The target is a SAM-dependent DNA methyltransferase from Hyphomicrobiales, possibly a single domain of it, and belongs to a class of enzymes that add methyl groups to DNA. The binding site is mostly loops, mixing charged side chains with nonpolar patches.

Target sequence: MSIQIIEREPTAAPRKSGIGAAMAGGKRGDGTTRPRQKDDWYPTPAEVTQALLGVLDVDGPVWEPCCGDGSLAEVIANAGHEVVGTDLVDRGYGMGHGKDFDVTRAKRLLAPNVITNPPFNIAAEIIEHLMGLNPDMMALLLKSTYWHAAERTPLFNRYPPSRIISLTWRVDFLNLKRPTMEVSWFVWEKDHKGPTTYELVGRPGGPKRRRGRPKGY

Starting binder, a 90-residue miniprotein: MVSEVLAEFKSNSPRTLRGKKLFEEFYEKNKDLPREKAIIKFLVFADDNGFPLTMIKFILKKILKRPGTIDYFALNKFLDFGEARRLEKQ

Structure prediction before any mutation:
Amino acid sequence: MSIQIIEREPTAAPRKSGIGAAMAGGKRGDGTTRPRQKDDWYPTPAEVTQALLGVLDVDGPVWEPCCGDGSLAEVIANAGHEVVGTDLVDRGYGMGHGKDFDVTRAKRLLAPNVITNPPFNIAAEIIEHLMGLNPDMMALLLKSTYWHAAERTPLFNRYPPSRIISLTWRVDFLNLKRPTMEVSWFVWEKDHKGPTTYELVGRPGGPKRRRGRPKGY
Amino acid sequence: MVSEVLAEFKSNSPRTLRGKKLFEEFYEKNKDLPREKAIIKFLVFADDNGFPLTMIKFILKKILKRPGTIDYFALNKFLDFGEARRLEKQ
């Protein structure tokens, strides 16, 4: 019996944005297909980050290593946290860009807390690498079904999240009313013990008060 | 006094408490050094102990009171290229 080694040519395909890129190319409500945006990048809606901060106490500075145009980082900064934004690509926000700030090769934490919406194709690399740097807290925005994959079982057994915080609305990343996506914040907390908890969080500043008499209290 | 230096740390997070303890050890060993030498030794110490860049910058500005502007890009490259370790050598 001989063992064959299949040599494969290196891929040069660029990394894509996470959840935003996955939603590109959806259909309109009239059945026509919308064109995919050329750069495959979309900002994180502010309400998504606001929902996290409504249920997660963050102590100290935050690193946003996939900061894009700063949509996520600016919400955190407006909440009163020092934020260090970095990205492989300069999209008009951040304190460091390019290869020297590739999160998957970082030699140290830039801040004790990490909050980001990572490109889908590198989310597993980010978890593996950054958990090795032992952050105080790390929160990644991922599809709610991200960990429903057999090939990811070893990763999540090695680095179980402390909390899964599912958004109770479908997020419109394109601001086109469709397509939308179910997403959750996957949270790792230093020295967490015990099982992963599962929680729900509602849209912040949700629908205005319904018409009619308020209930008494 | 060492208590006055440590008072700049306001958070009680586990990272901050560990950083305070490690910095206290550094401070006691190095308090008689000239500021520039103390800064170089601190950078090597902090990198060896896994201090986040935000904590390194905080200590440089608020505690060691290094004059001038420090940005994260320059600090990160200074550590990555081993310049602090080169300058620490006698």
């Amino acid at each position: 019996m001989s063992i064959q080694i299949i040599e494969r040519e290196p891929t040069a395909a660029p990394r894509k944005s996470g959840i935003g890129a996955a939603m590109a190319g959806g259909k309109r409500g009239d059945g026509t297909t919308r064109p995919r945006q050329k750069d495959d990048w979309y900002p994180t809606p502010a309400e998504v980050t606001q929902a996290l901060l409504g249920v997660l106490d963050v102590d100290g500075p935050v690193w946003e290593p996939c900061c894009g145009d700063g949509s996520l980082a600016e919400v955190i900064a407006n909440a009163g946290h020092e934020v260090v934004g970095t990205d492989l690509v300069d999209r008009g926000y951040g304190m460091g860009h390019g290869k020297d700030f590739d999160v998957t090769r970082a030699k140290r934490l830039l801040a004790p807390n990490v909050i980001t919406n990572p490109p889908f194709n590198i989310a597993a690399e980010i978890i593996e690498h950054l958990m090795g740097l032992n952050p105080d807290m790390m929160a990644l925005l991922l599809k709610s079904t991200y960990w429903h994959a057999a090939e990811r079982t070893p990763l999540f057994n090695r680095y179980p999240p402390s909390r899964i915080i599912s958004l109770t609305w479908r997020v419109d990343f394109l601001n086109l009313k469709r397509p939308t996506m179910e997403v959750s914040w996957f949270v790792w907390e230093k020295d967490h013990k015990g099982p992963t908890t599962y929680e729900l969080v509602g849209r912040p500043g949700g629908p205005k008060r319904r018409r009619g008499r308020p209930k008494g209290y | 006094m060492v208590s006055e230096v440590l008072a700049e740390f306001k958070s009680n997070s586990p990272r901050t408490l560990r950083g305070k303890k490690l910095f206290e050890e550094f401070y006691e060993k190095n308090k008689d050094l000239p500021r520039e030498k103390a800064i170089i030794k601190f950078l090597v110490f902090a990198d060896d102990n896994g201090f986040p860049l935000t904590m390194i910058k905080f200590i440089l500005k608020k505690i060691l009171k290094r004059p001038g502007t420090i940005d994260y890009f320059a600090l990160n490259k200074f550590l990555d290229f081993g310049e602090a370790r080169r300058l620490e050598k006698q």

Every structure and outcome here is a computer prediction, with nothing measured.

Initially, binder residues P52, L53 and T54 lie along target residues 108–112, the binder's fifth helix faces target E82, V84, D100, F101 and R108, and binder S13 and R15 reach toward target D59 and D136. Each variant is built on, and compared with, the current lead.

The first variant combines R15→K and D80→S. Binder R15 touches target P112, hydrogen-bonds to the N134 backbone and forms a salt bridge with D136, while binder D80 pairs with target R108. The complex is predicted to be strongly destabilized, and no reliable pose emerges. Lysine may not reproduce arginine's hydrogen bonding, and serine lacks aspartate's charge.

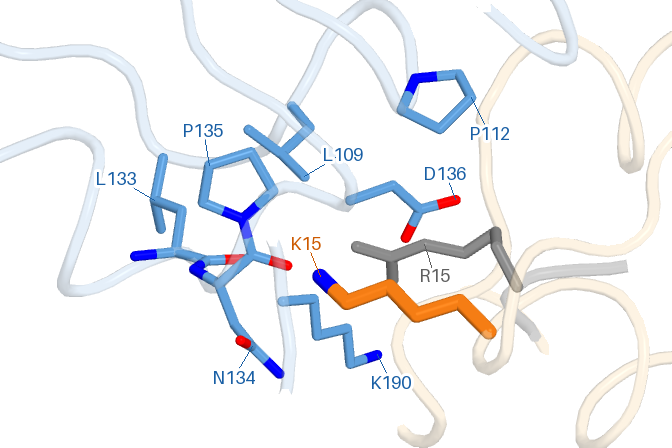
R15→K overlaid on the lead's pose near target N134 and D136, with the old side chain gray, the new one orange and target residues blue. Each close-up shows one of several predicted models, with close polar atoms joined by dashes; the text follows the consensus of the predictions, so the two can differ.

Next come N76→E and D80→G. Binder N76 rests on target F101 and hydrogen-bonds to R108, D80's partner. By the model, this variant is far less likely to bind, and its placement is uncertain. Glutamate's charge apparently cannot make up for altering both contacts to R108.

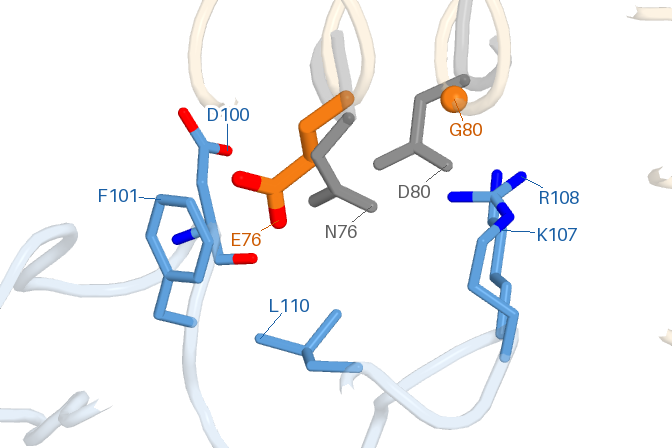
N76→E and D80→G overlaid near target F101 and R108.

A74→G changes a binder residue with no lasting target contact, while N76→L replaces the amide beside target F101 and R108. The modelled interface deteriorates sharply, leaving no trustworthy pose. Leucine's side chain cannot hydrogen-bond, and glycine may loosen the helix.

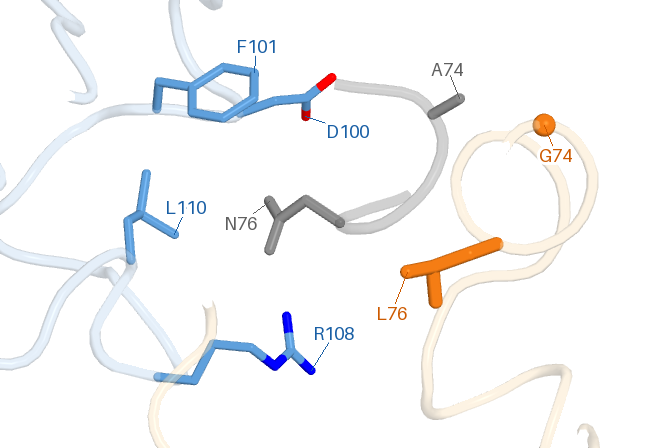
N76→L and A74→G overlaid near target F101 and R108.

F9→Y, L17→Q and R66→M all alter binder residues without steady target contacts. Together they are predicted to be advantageous, and this variant becomes the current lead. Y9 now packs against target P61, Q17 and M66 stay clear, and binder L53 loses touch with target R108. The proline contact could explain the gain, but no substitution is isolated.

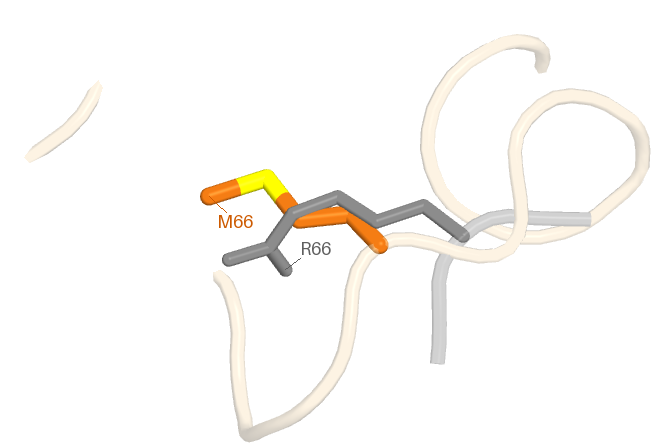
R66→M, with no target residue near enough to draw.

R15→K returns with F73→M and D80→R. The original residues engage target N134 and D136, F101, and R108, respectively. The set is predicted to be severely damaging, with no dependable pose. Besides disturbing position 15 again, it would put a positive charge opposite target R108, where repulsion is plausible.

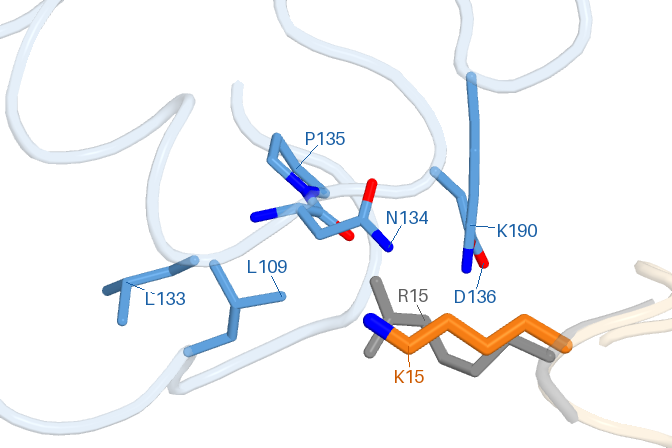
R15→K overlaid near target N134, D136 and K190.

L53→F and T54→N change the segment that hydrogen-bonds, backbone to backbone, with target L109 and L110. Binder L53 also leans on L110, and T54 on P61 and A111. Predicted binding becomes much less likely, and the model cannot settle on a pose. Threonine's compact, branched shape may matter here, though either substitution could be responsible.

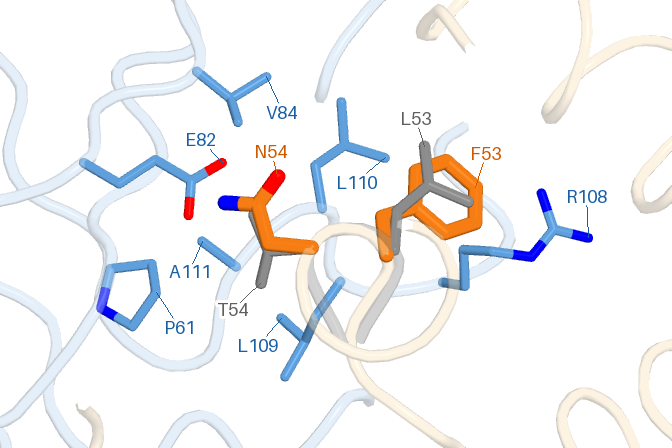
T54→N and L53→F overlaid near target P61, L110 and A111.

In S11→F with N76→A, the binder's serine only grazes target D59, G60, P61 and D136, while its asparagine contacts F101 and R108. The pair is predicted to destabilize the complex greatly, and no convincing pose remains. Phenylalanine might crowd the loop, but losing N76 is again a candidate cause.

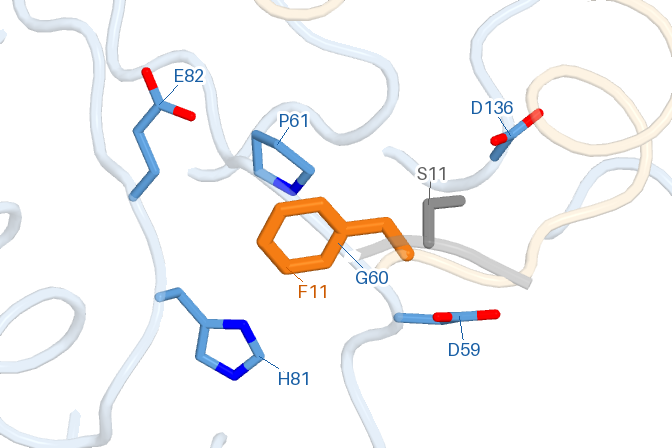
S11→F overlaid near target D59, G60, P61 and D136.

L53→Y replaces the leucine against target L110, and K77→E reverses a charge paired with target D100. The pair is predicted to be tolerated, and the lead stands. Y53 keeps the backbone bonds and adds target M95, while E77 loses D100. Binder Y72 trades target E82 and V84 for F101 and L110, and binder F73 leaves F101. The K77 salt bridge seems dispensable, unless new packing compensates.

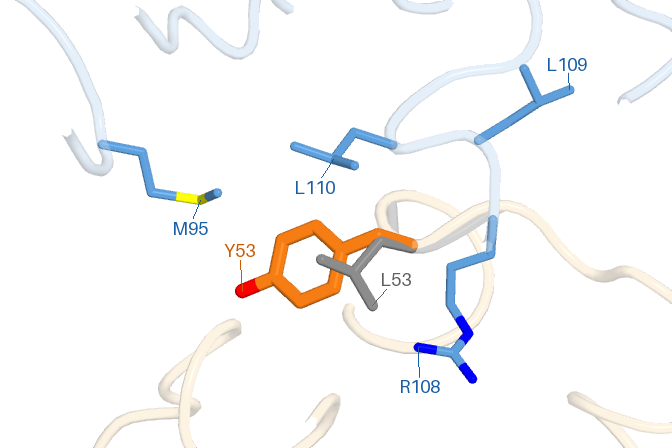
L53→Y beside target M95, L109 and L110.

Another variant joins K10→L, L53→F and F73→V, at residues that brush target 59–61, lie along L109 and L110, and touch F101, respectively. The modelled interface holds about level, so the lead is unchanged. L10 bonds to the target G60 backbone, F53 retains leucine's contacts, and V73 touches D100 and F101. Binder D80 gains target K107, while Y72 loses its bond to E82 and N76 its packing on F101. Since F53 is accommodated here, T54→N becomes the likelier cause of the earlier loss.

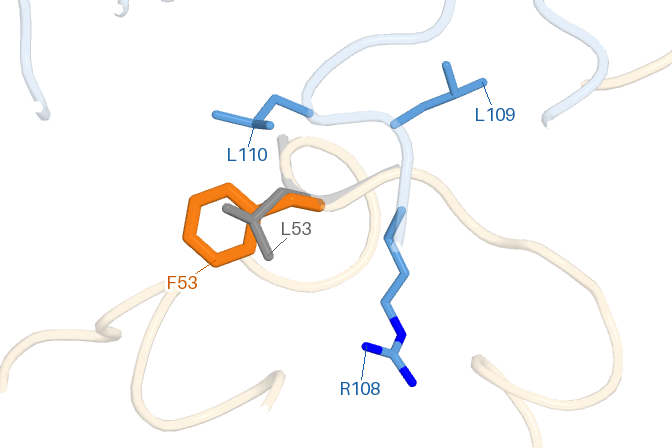
L53→F beside target R108, L109 and L110.

N12→K, P52→S and A74→G follow. Binder N12 makes a backbone hydrogen bond to target D59, P52 sits against A111 and P112, and A74 has no steady partner. The model finds binding far less likely and offers no firm pose. Serine would sacrifice proline's rigidity and nonpolar surface, although A74→G has also appeared in an earlier setback.

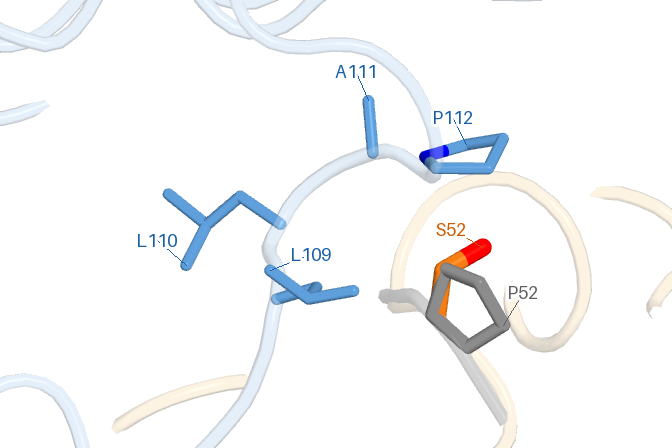
P52→S near target L109, A111 and P112.

Y9→H and R15→Y replace the binder's contacts with target P61 and with N134 and D136. The modelled interface deteriorates greatly. The pose shifts, H9 loses P61, and Y15 merely packs against D136 and K190. Like both lysine variants, this suggests that arginine's particular mix of charge and hydrogen bonding matters, despite the positive target K190 nearby.

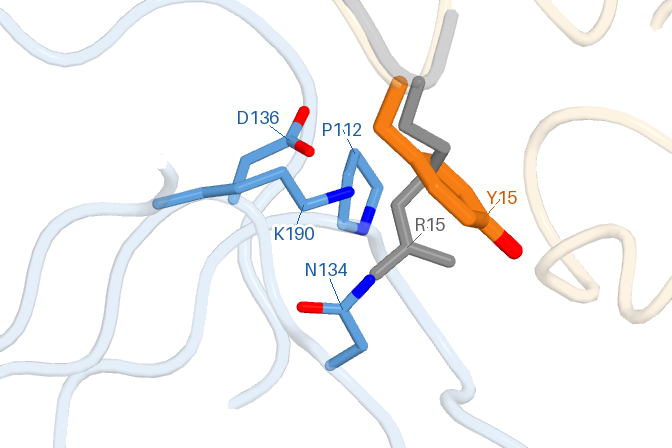
R15→Y near target D136 and K190, with the old binder overlaid on the new pose.

L79→Q and D80→M both alter neighbors of target R108, which the leucine packs against and the aspartate pairs with. Heavy damage is predicted, with no credible pose. Every replacement of D80 has removed its negative charge and fared badly, suggesting that the salt bridge matters, though other substitutions always accompany it.

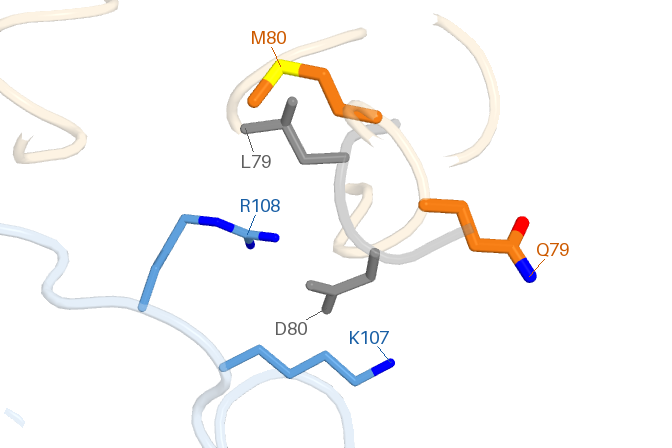
L79→Q and D80→M overlaid near target K107 and R108.

A38→L changes a third-helix residue with no steady target contact, and K77→N removes the lysine paired with target D100. This variant is far more likely to bind, by the model, and becomes the current lead. L38 makes no lasting target contact and N77 only skims D100, so the contacts do not explain the gain. Leucine might improve the binder's internal packing.

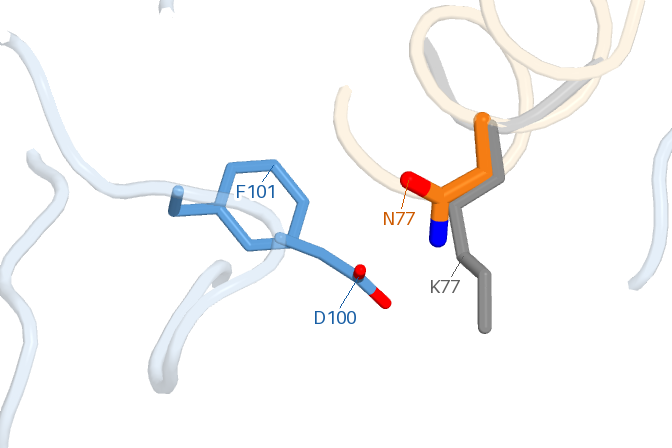
K77→N near target D100 and F101, with the old binder overlaid on the new pose.

F78→Q and L87→V come next. Binder F78 has no steady target partner, and L87 just brushes target M1. The pair is predicted to destabilize the complex substantially. Q78 grazes target K107 and V87 loses M1. Binder N76 and L79 give up their R108 contacts, and Y72 its bond to E82, despite new contacts with D100. Perhaps F78 helps position the fifth helix.

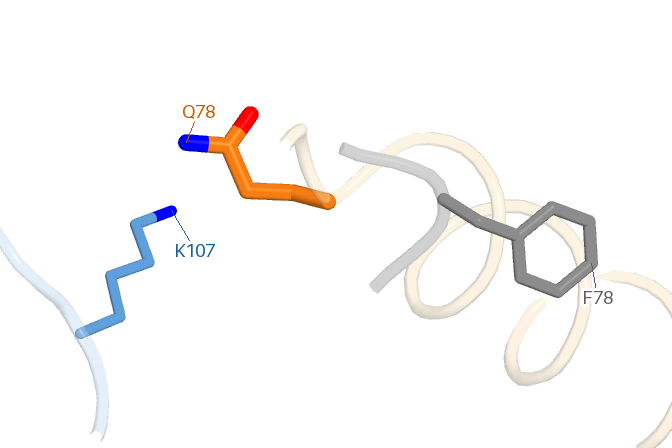
F78→Q near target K107, with the old binder overlaid on the new pose.

E36→M replaces a binder glutamate resting on target M1, while Q90→L changes the binder's last residue, which has no steady partner. Binding becomes far less likely, by the model, and the pose is unresolved. So peripheral a contact hardly explains this.

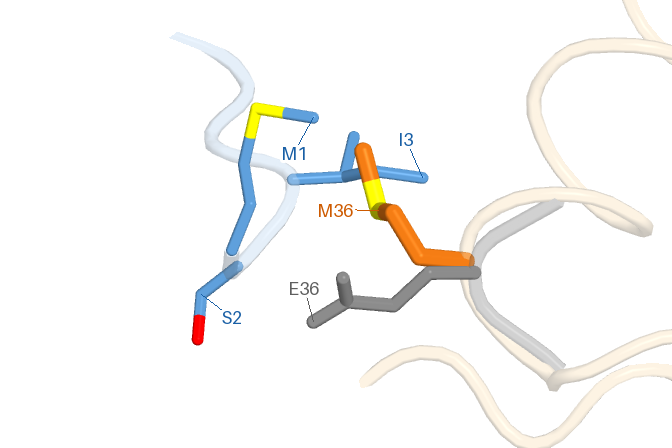
E36→M overlaid near target M1, S2 and I3.

E36→A with F78→L revisits the residue touching target M1 and the phenylalanine without a steady partner. The modelled interface deteriorates markedly. Neither new residue holds a target contact, though binder L53 regains R108 and T54 adds a bond to L110. Both positions have now featured in repeated losses, possibly because they support the binder's fold.

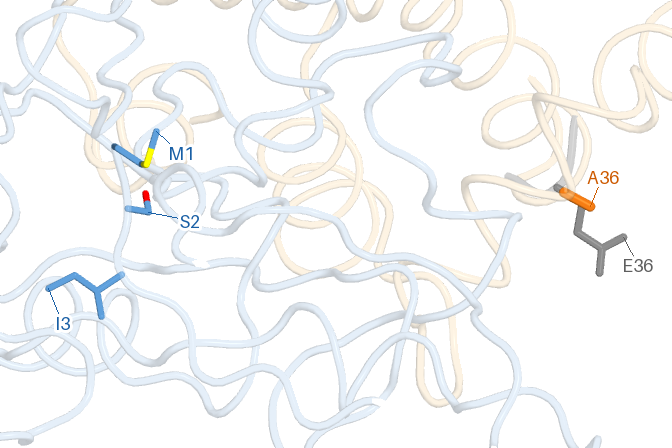
E36→A near target M1, S2 and I3.

Y72→E, F73→Q and E88→D are combined. Binder Y72 hydrogen-bonds to target E82 and packs against V84, F73 touches F101, and E88 has no steady partner. The combination is predicted to be very damaging, and no pose is well supported. Glutamate at 72 would lose the ring and face a like charge in target E82.

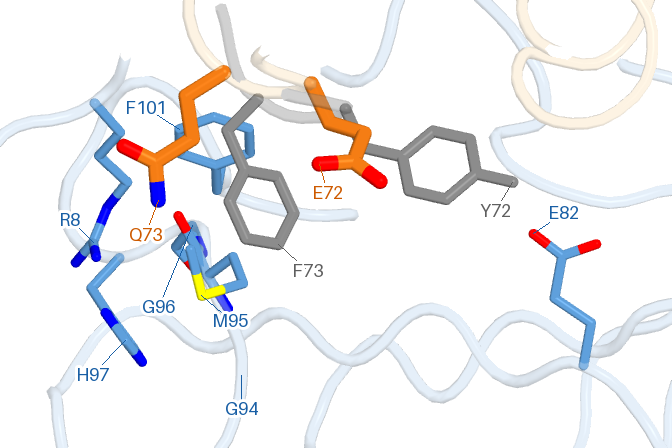
F73→Q and Y72→E overlaid near target E82, M95 and F101.

F73→Q also appears with F81→N, replacing the ring against target F101 and another with no steady target contact. These substitutions are predicted to stabilize the complex, giving a new lead. Q73 touches target G96 and F101, N81 stays clear, and binder T54 gains packing against E82. Credit cannot be divided, but Q73 is evidently acceptable, which points toward Y72→E in the preceding loss.

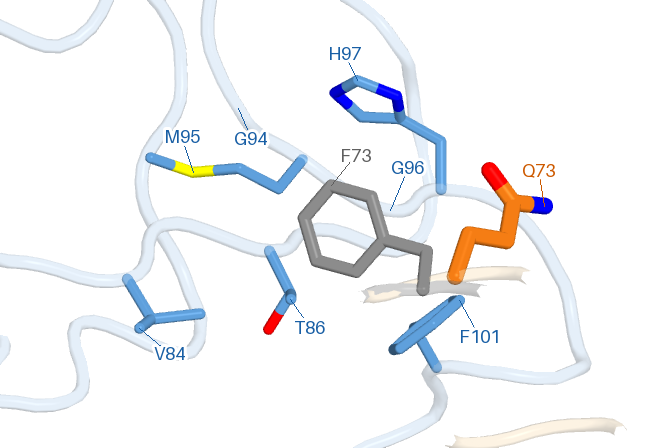
F73→Q beside target G96 and F101.

This lead is the best design overall, carrying F9→Y, L17→Q, A38→L, R66→M, F73→Q, K77→N and F81→N. By the model, it is far more likely to bind than the start, and its interface is confidently predicted.

Final sequence: MVSEVLAEYKSNSPRTQRGKKLFEEFYEKNKDLPREKLIIKFLVFADDNGFPLTMIKFILKKILKMPGTIDYQALNNFLDNGEARRLEKQ

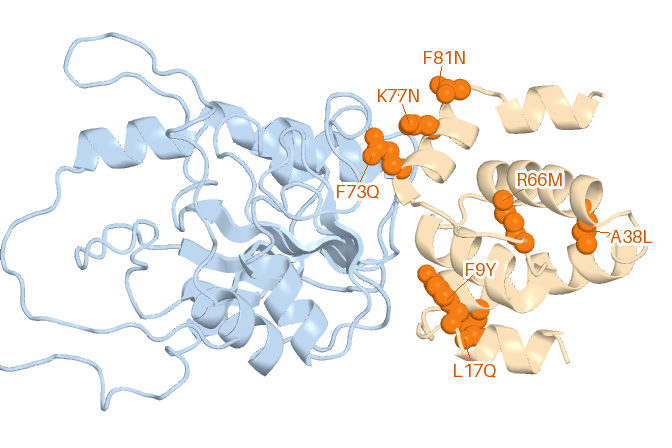
The final complex, target pale blue and binder pale orange, with side chains that differ from the start as orange spheres.

The predictions favor a binder that surrounds target R108 with an amide at 76, a nonpolar side chain at 79 and a carboxylate at 80, alongside D47, which is never varied. They favor arginine at 15 for target N134 and D136, tyrosine at 72 for E82 and V84, and possibly tyrosine at 9 for P61. Along target 109–112, they favor P52 and T54 flanking a backbone-bonded residue 53, which can be leucine or aromatic. Position 73 accepts valine or glutamine, and 77 needs no salt bridge.

Because substitutions always come in groups, these preferences are inferences. They argue against removing the charge at 80, introducing an acid at 72 or glycine at 74, and assuming that binder residues with little target contact, such as E36 and F78, are free to change.